User: The target is a DUF3251 domain-containing protein from Prevotellaceae.

Target sequence: MNKIITLIMCVAFSATVSGQTVKVEDRIKTLEGDVKTLKGQIETQNGQIASMLSRLNELADRNAEYKKQLDIRQILSVTVDSVKYGVASAEGNAKTGNVVVTLMALNTGEDAYPKILHGASFNDYDGNIYQCPEDSVSVGGLSNYEVLRKNINTKIILKFTSVSANARISNLSFYGGGGTTLFSLRDIKIDWK

Starting minibinder sequence: SAEARRRRISSVLADFRRFLDDGERDEFLPDLAAYFRPKRDEIVQRVADRGGNPSKTLVDDAEYLAFAFARKARKILAAA

Here is the predicted structure of the unmutated complex.
């Protein structure tokens, strides 16, 4: 404080010759005005940032809610005729275009053939369709004509070829006789290696 | 009805046996017949395990298997 008063008095003494004290005071007032303006702008920007953060949080909450609703529409398991078919994995080889989908089938009913023996197909999100013919279905590490034994969890393997890299399964359909879709699984991520 | 299911599966399994026997003697079908015969025998055993009283599921499996053999046999013969 005393140093500022001393500096002002030194400037005022020097400025008696040329009016330089008046110019310094005018520049100080201009800077004080500019600081006040900048503070106002910072407060406005901080308010805009707070509003944007609040909107981002609202959108994140809505996105989480939409994701829960889409997870209801994501179908990773289905029960058909007392057999629960669930996705265990879906793995892709980007170099070969081969995709292997692994299902687990738990039969709680009588011994029966799985409802996937006619093969399967999947759609990706780019409008492509890929086929798994019935002979590319493996049940229990064997052929596709294997009985699902009661209360035994059995592995089913579906092989697809020529799949575009980075594809994701939008719909995986399983067929009955005559090409009728028996059931579908939906929105299955392929783990590309 | 149970009687209808017994009649249906007996007819299906009899026709399937005949097709397998013919396939074993055919020039192009012996390997296919050899693959499917144990599967037919398994269906026969599943009927026996139920005291000769097949369920609808068992009839459906028998029909599916017989149809699968016939379809594959036709495809092989058409390519011959």
């Amino acid at each position: 404080m005393n140093k500022i008063i001393t500096l002002i008095m030194c400037v005022a003494f020097s400025a008696t010759v040329s009016g330089q004290t008046v110019k310094v005071e005018d520049r100080i007032k201009t800077l004080e005005g500019d600081v006040k303006t900048l503070k106002g702008q910072i407060e406005t920007q901080n308010g805009q940032i707070a509003s944007m953060l609040s909107r981002l949080n609202e959108l994140a909450d809505r996105n989480a809610e939409y994701k829960k609703q889409l997870d209801i529409r994501q179908i990773l398991s289905v029960t058909v005729d007392s057999v629960k078919y669930g996705v265990a994995s879906a793995e892709g080889n980007a170099k070969t275009g081969n995709v292997v989908v692994t299902l687990m089938a738990l039969n709680t009913g009588e011994d029966a053939y799985p409802k996937i023996l006619h093969g399967a197909s999947f759609n990706d999100y780019d409008g492509n369709i890929y086929q798994c013919p019935e002979d590319s279905v493996s049940v229990g590490g064997l052929s596709n004509y294997e009985v699902l034994r009661k209360n035994i969890n059995t592995k089913i393997i579906l092989k697809f070829t020529s799949v575009s890299a980075n594809a994701r399964i939008s719909n995986l359909s399983f067929y009955g006789g005559g090409g009728t879709t028996l059931f579908s699984l939906r929105d299955i991520k392929i783990d590309w290696k | 009805s149970a009687e209808a299911r017994r009649r249906r599966i007996s007819s299906v399994l009899a026709d399937f046996r005949r097709f397998l026997d013919d396939g074993e003697r055919d020039e192009f079908l012996p390997d296919l017949a050899a693959y499917f015969r144990p599967k037919r025998d398994e269906i026969v055993q599943r009927v026996a395990d139920r005291g000769g009283n097949p369920s609808k599921t068992l009839v459906d499996d028998a029909e599916y298997l017989a149809f699968a053999f016939a379809r594959k046999a036709r495809k092989i013969l058409a390519a011959a």

Expert: All structures and changes in binding discussed here are computational predictions, with no measurement to confirm them.

User: Is predicted binding worse or better with the binder mutations Glu42→Gln/Leu65→Ile/Lys72→His?

Expert: Far worse, with no reliable bound structure. In the parent sequence, Glu42 on helix 2 only grazes target Val147. On helix 3, Leu65 rests against target Tyr113 and Tyr145, while Lys72 lies along Tyr145 and forms salt bridges with target Glu134 and Asp135. Histidine is shorter and mostly uncharged, and isoleucine branches closer to the backbone than leucine, so either could disturb these contacts.

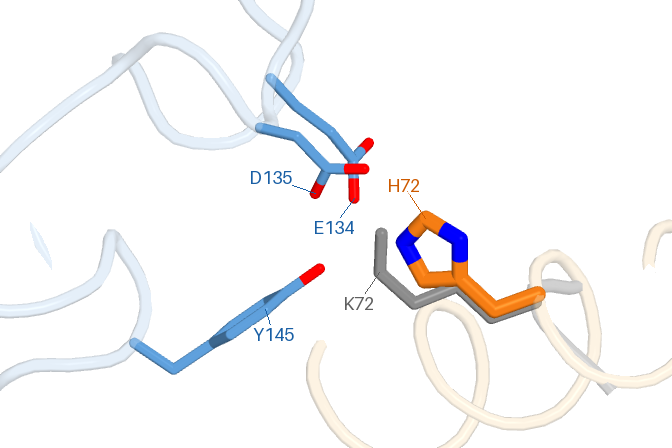
Lys72→His on the parent's pose near Glu134, Asp135 and Tyr145, with the old side chain gray, the new one orange and target residues blue. The close-ups each come from a single predicted structure, whose polar contacts are dashed; only those that persist from model to model count as bonds in the text.

User: How is Arg50→Val/Leu58→Arg/Leu65→Glu expected to fare against the parent sequence?

Expert: It fares much worse, and the complex cannot be modelled with confidence. Arg50 only brushes target Glu110, and Leu58 has no lasting contact. That makes Leu65→Glu the natural suspect, since it would put a charge against the rings of target Tyr113 and Tyr145, though it is not tested alone.

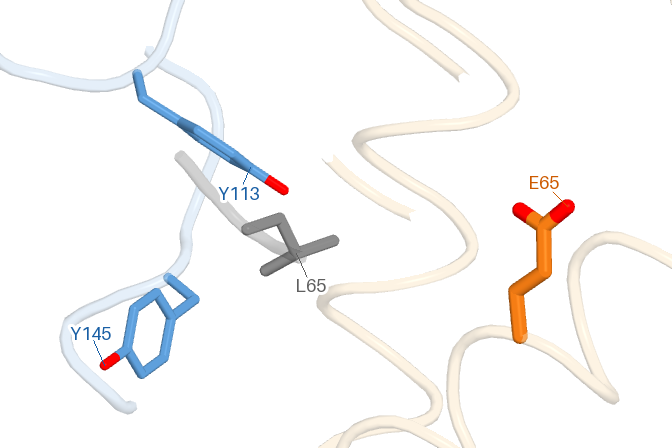
Leu65→Glu on the parent's pose, with target Tyr113 and Tyr145.

User: Give a verdict on Arg8→Lys/Ser55→Thr: tighter, looser or the same predicted binding?

Expert: Looser. Position 8, on helix 1, has no steady contact with either side chain. In the loop before helix 3, Thr55 keeps serine's hydrogen bond to target Glu110 and adds packing against it. Elsewhere, binder Arg71 settles against target Glu134, while Lys72 loses its salt bridge to that residue. The lost bridge may matter, but the contacts at the mutated positions do not explain the decline.

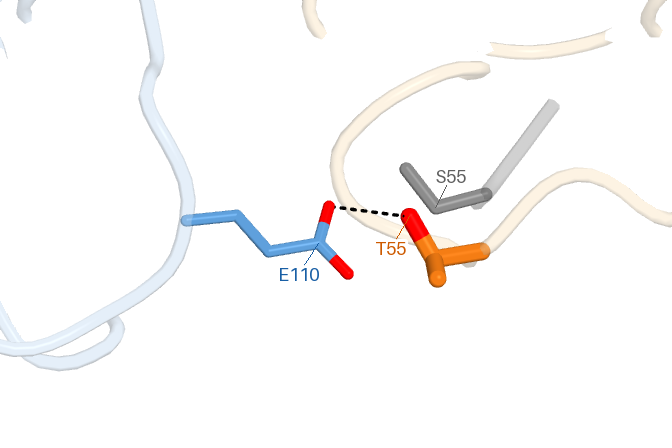
Ser55→Thr beside target Glu110.

User: Is Tyr35→Phe/Asp61→Val/Leu65→Ile predicted to be deleterious to binding?

Expert: Yes, severely, and no credible pose emerges. Tyr35 on helix 2 hydrogen-bonds to target Ser143 and leans on Tyr145. Asp61 on helix 3 sits against target Ala112 and Tyr113 and hydrogen-bonds to the Tyr113 backbone. Neither new side chain can make such bonds, and Leu65 is reshaped as well, so the blame cannot be assigned.

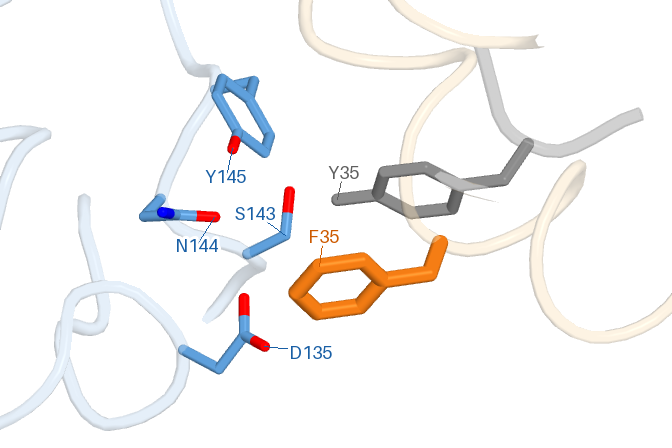
Tyr35→Phe on the parent's pose, with target Asp135, Ser143, Asn144 and Tyr145.

User: Does the modelled binding get worse or better with Arg46→Leu/Leu65→Met?

Expert: Much worse, and the binder's placement becomes uncertain. Arg46 on helix 2 hydrogen-bonds to the backbone of target Asp111, which a leucine side chain cannot do. Methionine keeps position 65 hydrophobic, but is longer and more flexible and may fit the target's tyrosines less well.

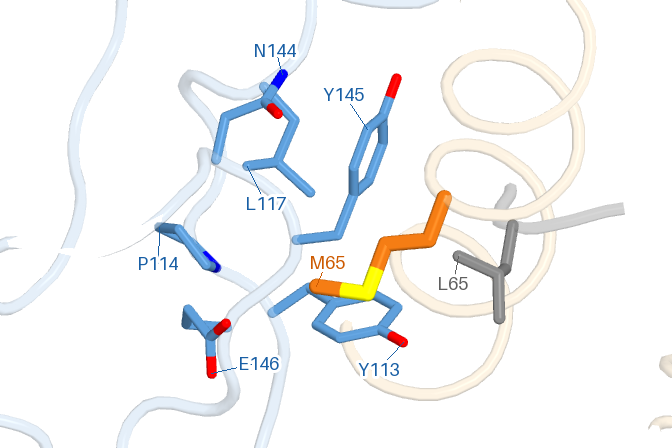
Leu65→Met on the parent's pose, with target residues including Tyr113, Leu117 and Tyr145.

User: Briefly, how does Arg40→Tyr/Asp61→Asn/Ala68→Gly compare with the parent sequence in the predictions?

Expert: It fares better and becomes the parent sequence. Position 40 has no stable contact before or after. Asn61 keeps the packing and backbone hydrogen bond at target Tyr113, gives up packing on Ala112, and adds a bond to the Asp111 backbone. Its amide can donate hydrogen bonds and brings no negative charge to this acidic loop, which plausibly helps. Gly68 only skims target Tyr145, where alanine sat against it.

The pose also shifts. Binder Tyr35 gains a hydrogen bond to target Glu146, and Arg46 a salt bridge to Glu110. However, binder Glu42 approaches the like-charged Asp111, and Lys72 loses its bridge to Glu134. The gain belongs to the mutations as a set.

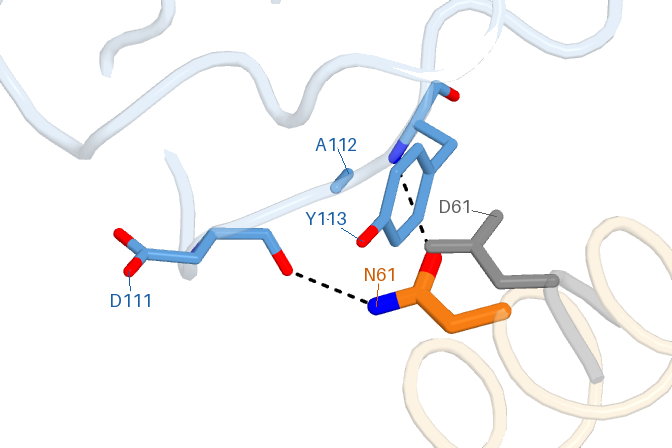
Asp61→Asn beside target Asp111, Ala112 and Tyr113.

User: What is the computed verdict on Ser55→Thr/Lys72→Gln: tighter, looser or the same?

Expert: Tighter, and both mutations are carried forward. Thr55 again adds packing to its hydrogen bond with target Glu110. Gln72 trades lysine's salt bridge with target Asp135 for hydrogen bonds to Glu134, Asp135 and Tyr145, while still lying against that tyrosine. Binder Lys75 picks up a salt bridge to Glu134. Since Thr55 also appears in an earlier, poorer mutant, the glutamine may be the larger contributor, although the backgrounds differ.

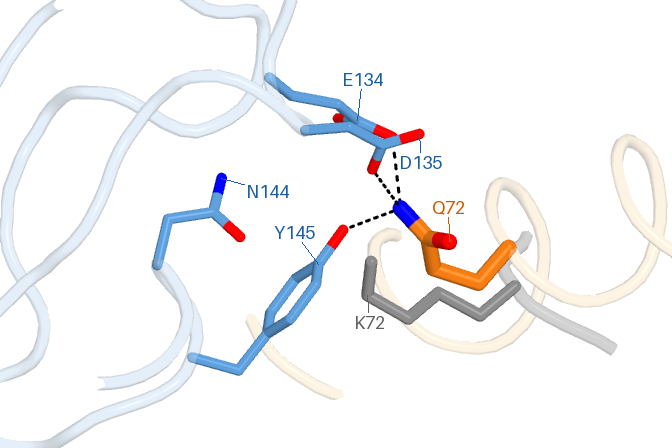
Lys72→Gln among target Glu134, Asp135, Asn144 and Tyr145.

User: Is Leu58→Gln/Asp60→Asn/Gln72→Asn expected to harm binding?

Expert: Yes, greatly. Position 58 just grazes target Glu110 either way. Asn60 on helix 3 removes a like-charge encounter with target Asp81, but also the salt bridge to Lys115. Asn72, a carbon shorter than glutamine, keeps only its hydrogen bond to target Tyr145, suggesting that reach matters here. Binder Arg46 also loses its hold on target Glu110 and Asp111 and ends up near the positive Arg149.

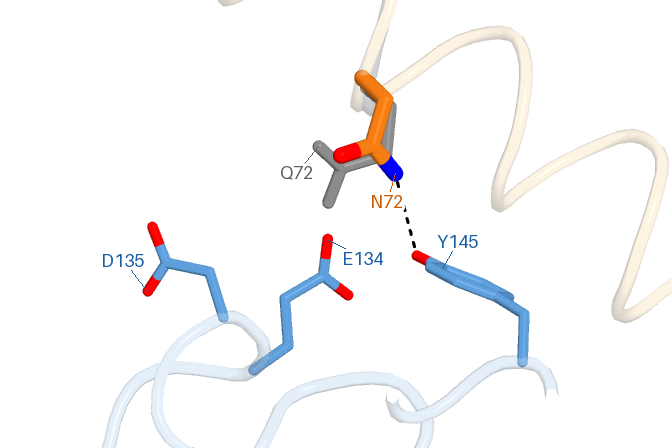
Gln72→Asn with target Glu134, Asp135 and Tyr145.

User: Is binding predicted to be worse or better with Leu58→Phe/Arg71→Phe?

Expert: Far worse, with no dependable model of the complex. Arg71 on helix 3 lies against target Glu134 and forms a salt bridge with it, and phenylalanine offers that carboxylate no charged partner. Leu58 hardly meets the target, but a larger ring there could disturb the binder's own packing.

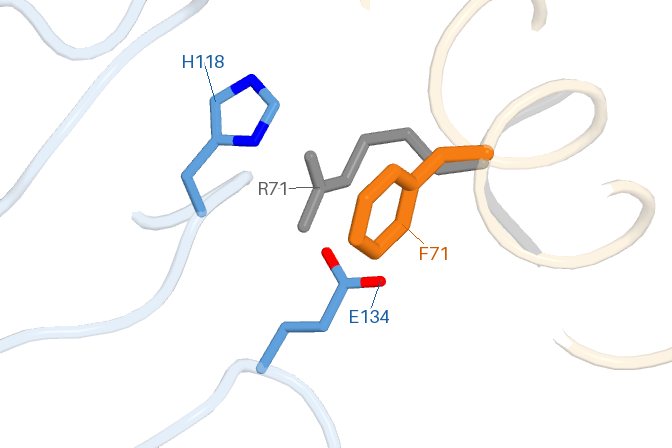
Arg71→Phe on the parent's pose, with target His118 and Glu134.

User: How does Tyr35→Met/Arg46→Tyr fare in the model, compared with the parent sequence?

Expert: It fares much worse, and no convincing pose is found. Methionine removes the ring at position 35 and its hydrogen bonds to target Ser143 and Glu146. Tyrosine at 46 cannot reproduce arginine's salt bridge to target Glu110, and may not keep its packing and backbone bond at Asp111. Both mutants that replace Arg46 do badly, which suggests that this acidic loop favors a long, positive side chain.

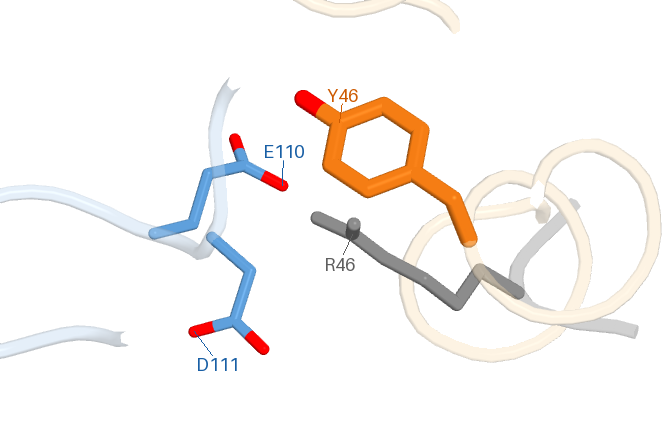
Arg46→Tyr on the parent's pose, with target Glu110 and Asp111.

User: Tighter, looser or the same: what is predicted for Lys39→Glu/Asn61→Gln/Tyr64→Ser?

Expert: Much looser, without a trustworthy bound structure. Lys39 on helix 2 bonds to the backbone of target Tyr145 and pairs with Glu146, which glutamate would repel. Gln61 lengthens a side chain that already reaches the target backbone at Asp111 and Tyr113. Ser64 removes the large helix 3 ring that contacts target Tyr113, Leu117 and Tyr145, and probably its hydrogen bond to the Asn144 backbone. Any of these could be costly.

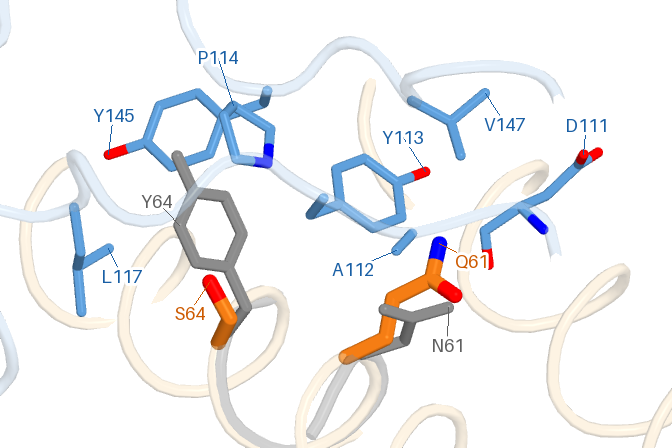
Tyr64→Ser and Asn61→Gln on the parent's pose, with target residues including Asp111, Tyr113, Leu117 and Tyr145.

User: Do the predictions make Asn61→Asp/Gly68→Phe/Ala78→Glu deleterious?

Expert: Yes, strongly, and the binding mode is left unresolved. Asp61 restores a negative charge beside target Asp111, although the starting design docks with that aspartate. Gly68 lies just within reach of target Leu117 and Tyr145, so a phenylalanine could well crowd them. Ala78, near the end of helix 3, has no regular target contact to lose.

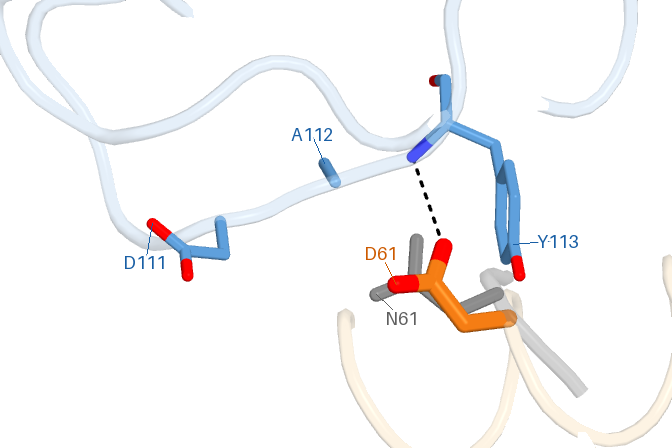
Asn61→Asp with target Asp111, Ala112 and Tyr113.

User: Is computed binding worse or better with Thr57→Leu/Tyr64→Val?

Expert: Far worse, and the binder cannot be placed reliably. Thr57, early in helix 3, nestles against target Glu110 and Ala112, where leucine may be too bulky. Valine at 64 is hydrophobic but probably too small to span target Tyr113, Leu117 and Tyr145, and it has no hydroxyl for the Asn144 backbone. Together with the serine mutant, this hints that position 64 needs its large ring.

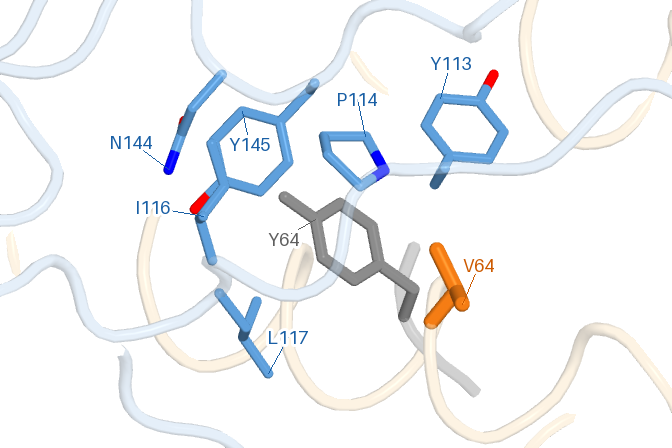
Tyr64→Val on the parent's pose, with target residues including Tyr113, Leu117, Asn144 and Tyr145.

User: In short, how is Glu42→Asp/Leu65→Asn predicted to fare relative to the parent sequence?

Expert: It fares much worse, with no well-defined complex. Glu42 now forms a salt bridge with target Arg149 despite sitting near Asp111, and the shorter aspartate might miss the arginine. Asn65 would replace leucine's hydrophobic contact on target Tyr113 with a polar amide.

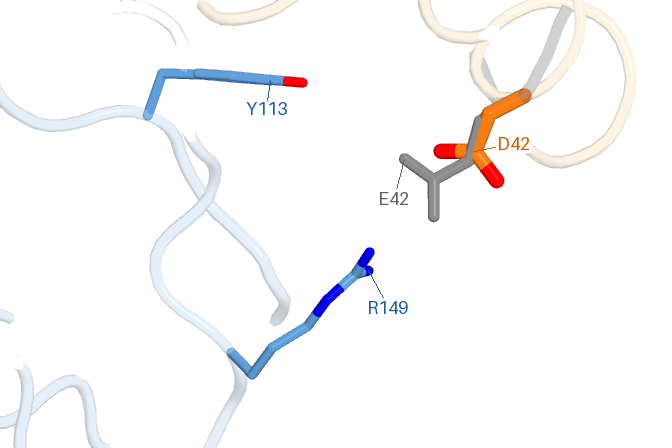
Glu42→Asp on the parent's pose, with target Tyr113 and Arg149.

User: Give the predicted verdict on Tyr35→Phe/Phe67→Glu: tighter, looser or the same?

Expert: Tighter, so this mutant is the new parent sequence. Phe35 gives up the hydrogen bonds to target Ser143 and Glu146 and instead rests on Tyr145. On helix 3, Phe67 only brushes target Leu117, whereas Glu67 lies against it and hydrogen-bonds to His118. Binder Arg71 gains contact with Leu117 too. The mutations share the credit, but the hydroxyl at 35 appears dispensable, so the earlier Phe35 mutant more likely suffers from its changes at 61 or 65.

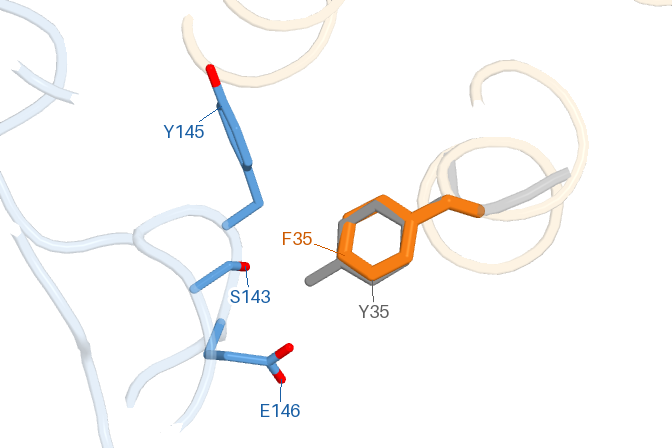
Tyr35→Phe beside target Ser143, Tyr145 and Glu146.

User: Is Glu42→Asp/Leu65→Ile/Gln72→Leu deleterious to the modelled binding?

Expert: Yes, very much so, and no pose can be trusted. The parent sequence stays. Leu72 cannot make glutamine's hydrogen bonds to target Asp135 and Tyr145. Asp42 puts the salt bridge to target Arg149 at risk, and Ile65 changes the shape presented to Tyr113.

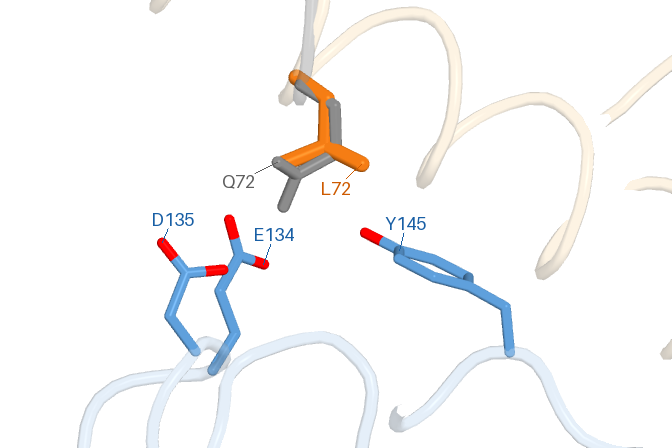
Gln72→Leu on the parent's pose, with target Glu134, Asp135 and Tyr145.

User: Which design is best overall, and what does this target want from a binder?

Expert: The best carries Tyr35→Phe/Arg40→Tyr/Ser55→Thr/Asp61→Asn/Phe67→Glu/Ala68→Gly/Lys72→Gln. It is predicted to bind far better than the starting design, with a confidently modelled interface.

Final sequence: SAEARRRRISSVLADFRRFLDDGERDEFLPDLAAFFRPKYDEIVQRVADRGGNPTKTLVDNAEYLAEGFARQARKILAAA

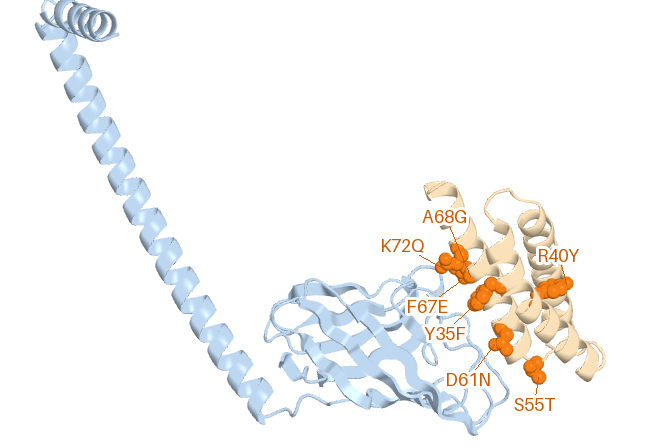
The whole final complex, with the target pale blue, the binder pale orange and side chains that differ from the start as orange spheres.

The predictions favor binder helices 2 and 3 covering the target's loop residues Tyr113, Leu117 and Tyr145 with aromatic rings at 35, 36 and 64 and a leucine at 65. Every mutant that replaces Leu65, even with isoleucine or methionine, does much worse, although each carries other mutations. Position 68 appears best kept small.

Around that center, they favor polar side chains of the right length. Binder Arg46, Thr55, Thr57 and Asn61 engage the target loop from Glu110 to Tyr113. Binder Arg71, Gln72 and Lys75 meet target Glu134 and Asp135, while Lys39 pairs with target Glu146. Acidic binder residues fit where they have a partner: Glu42 with target Arg149, Asp60 with Lys115, and Glu67 with His118.

The predictions argue against shrinking Tyr64, adding bulk at 57 or 68, shortening 42 or 72, reversing the charge at 39, or putting hydrophobic side chains at 46, 71 or 72. Because no mutation is tested alone, these preferences remain inferences from combinations.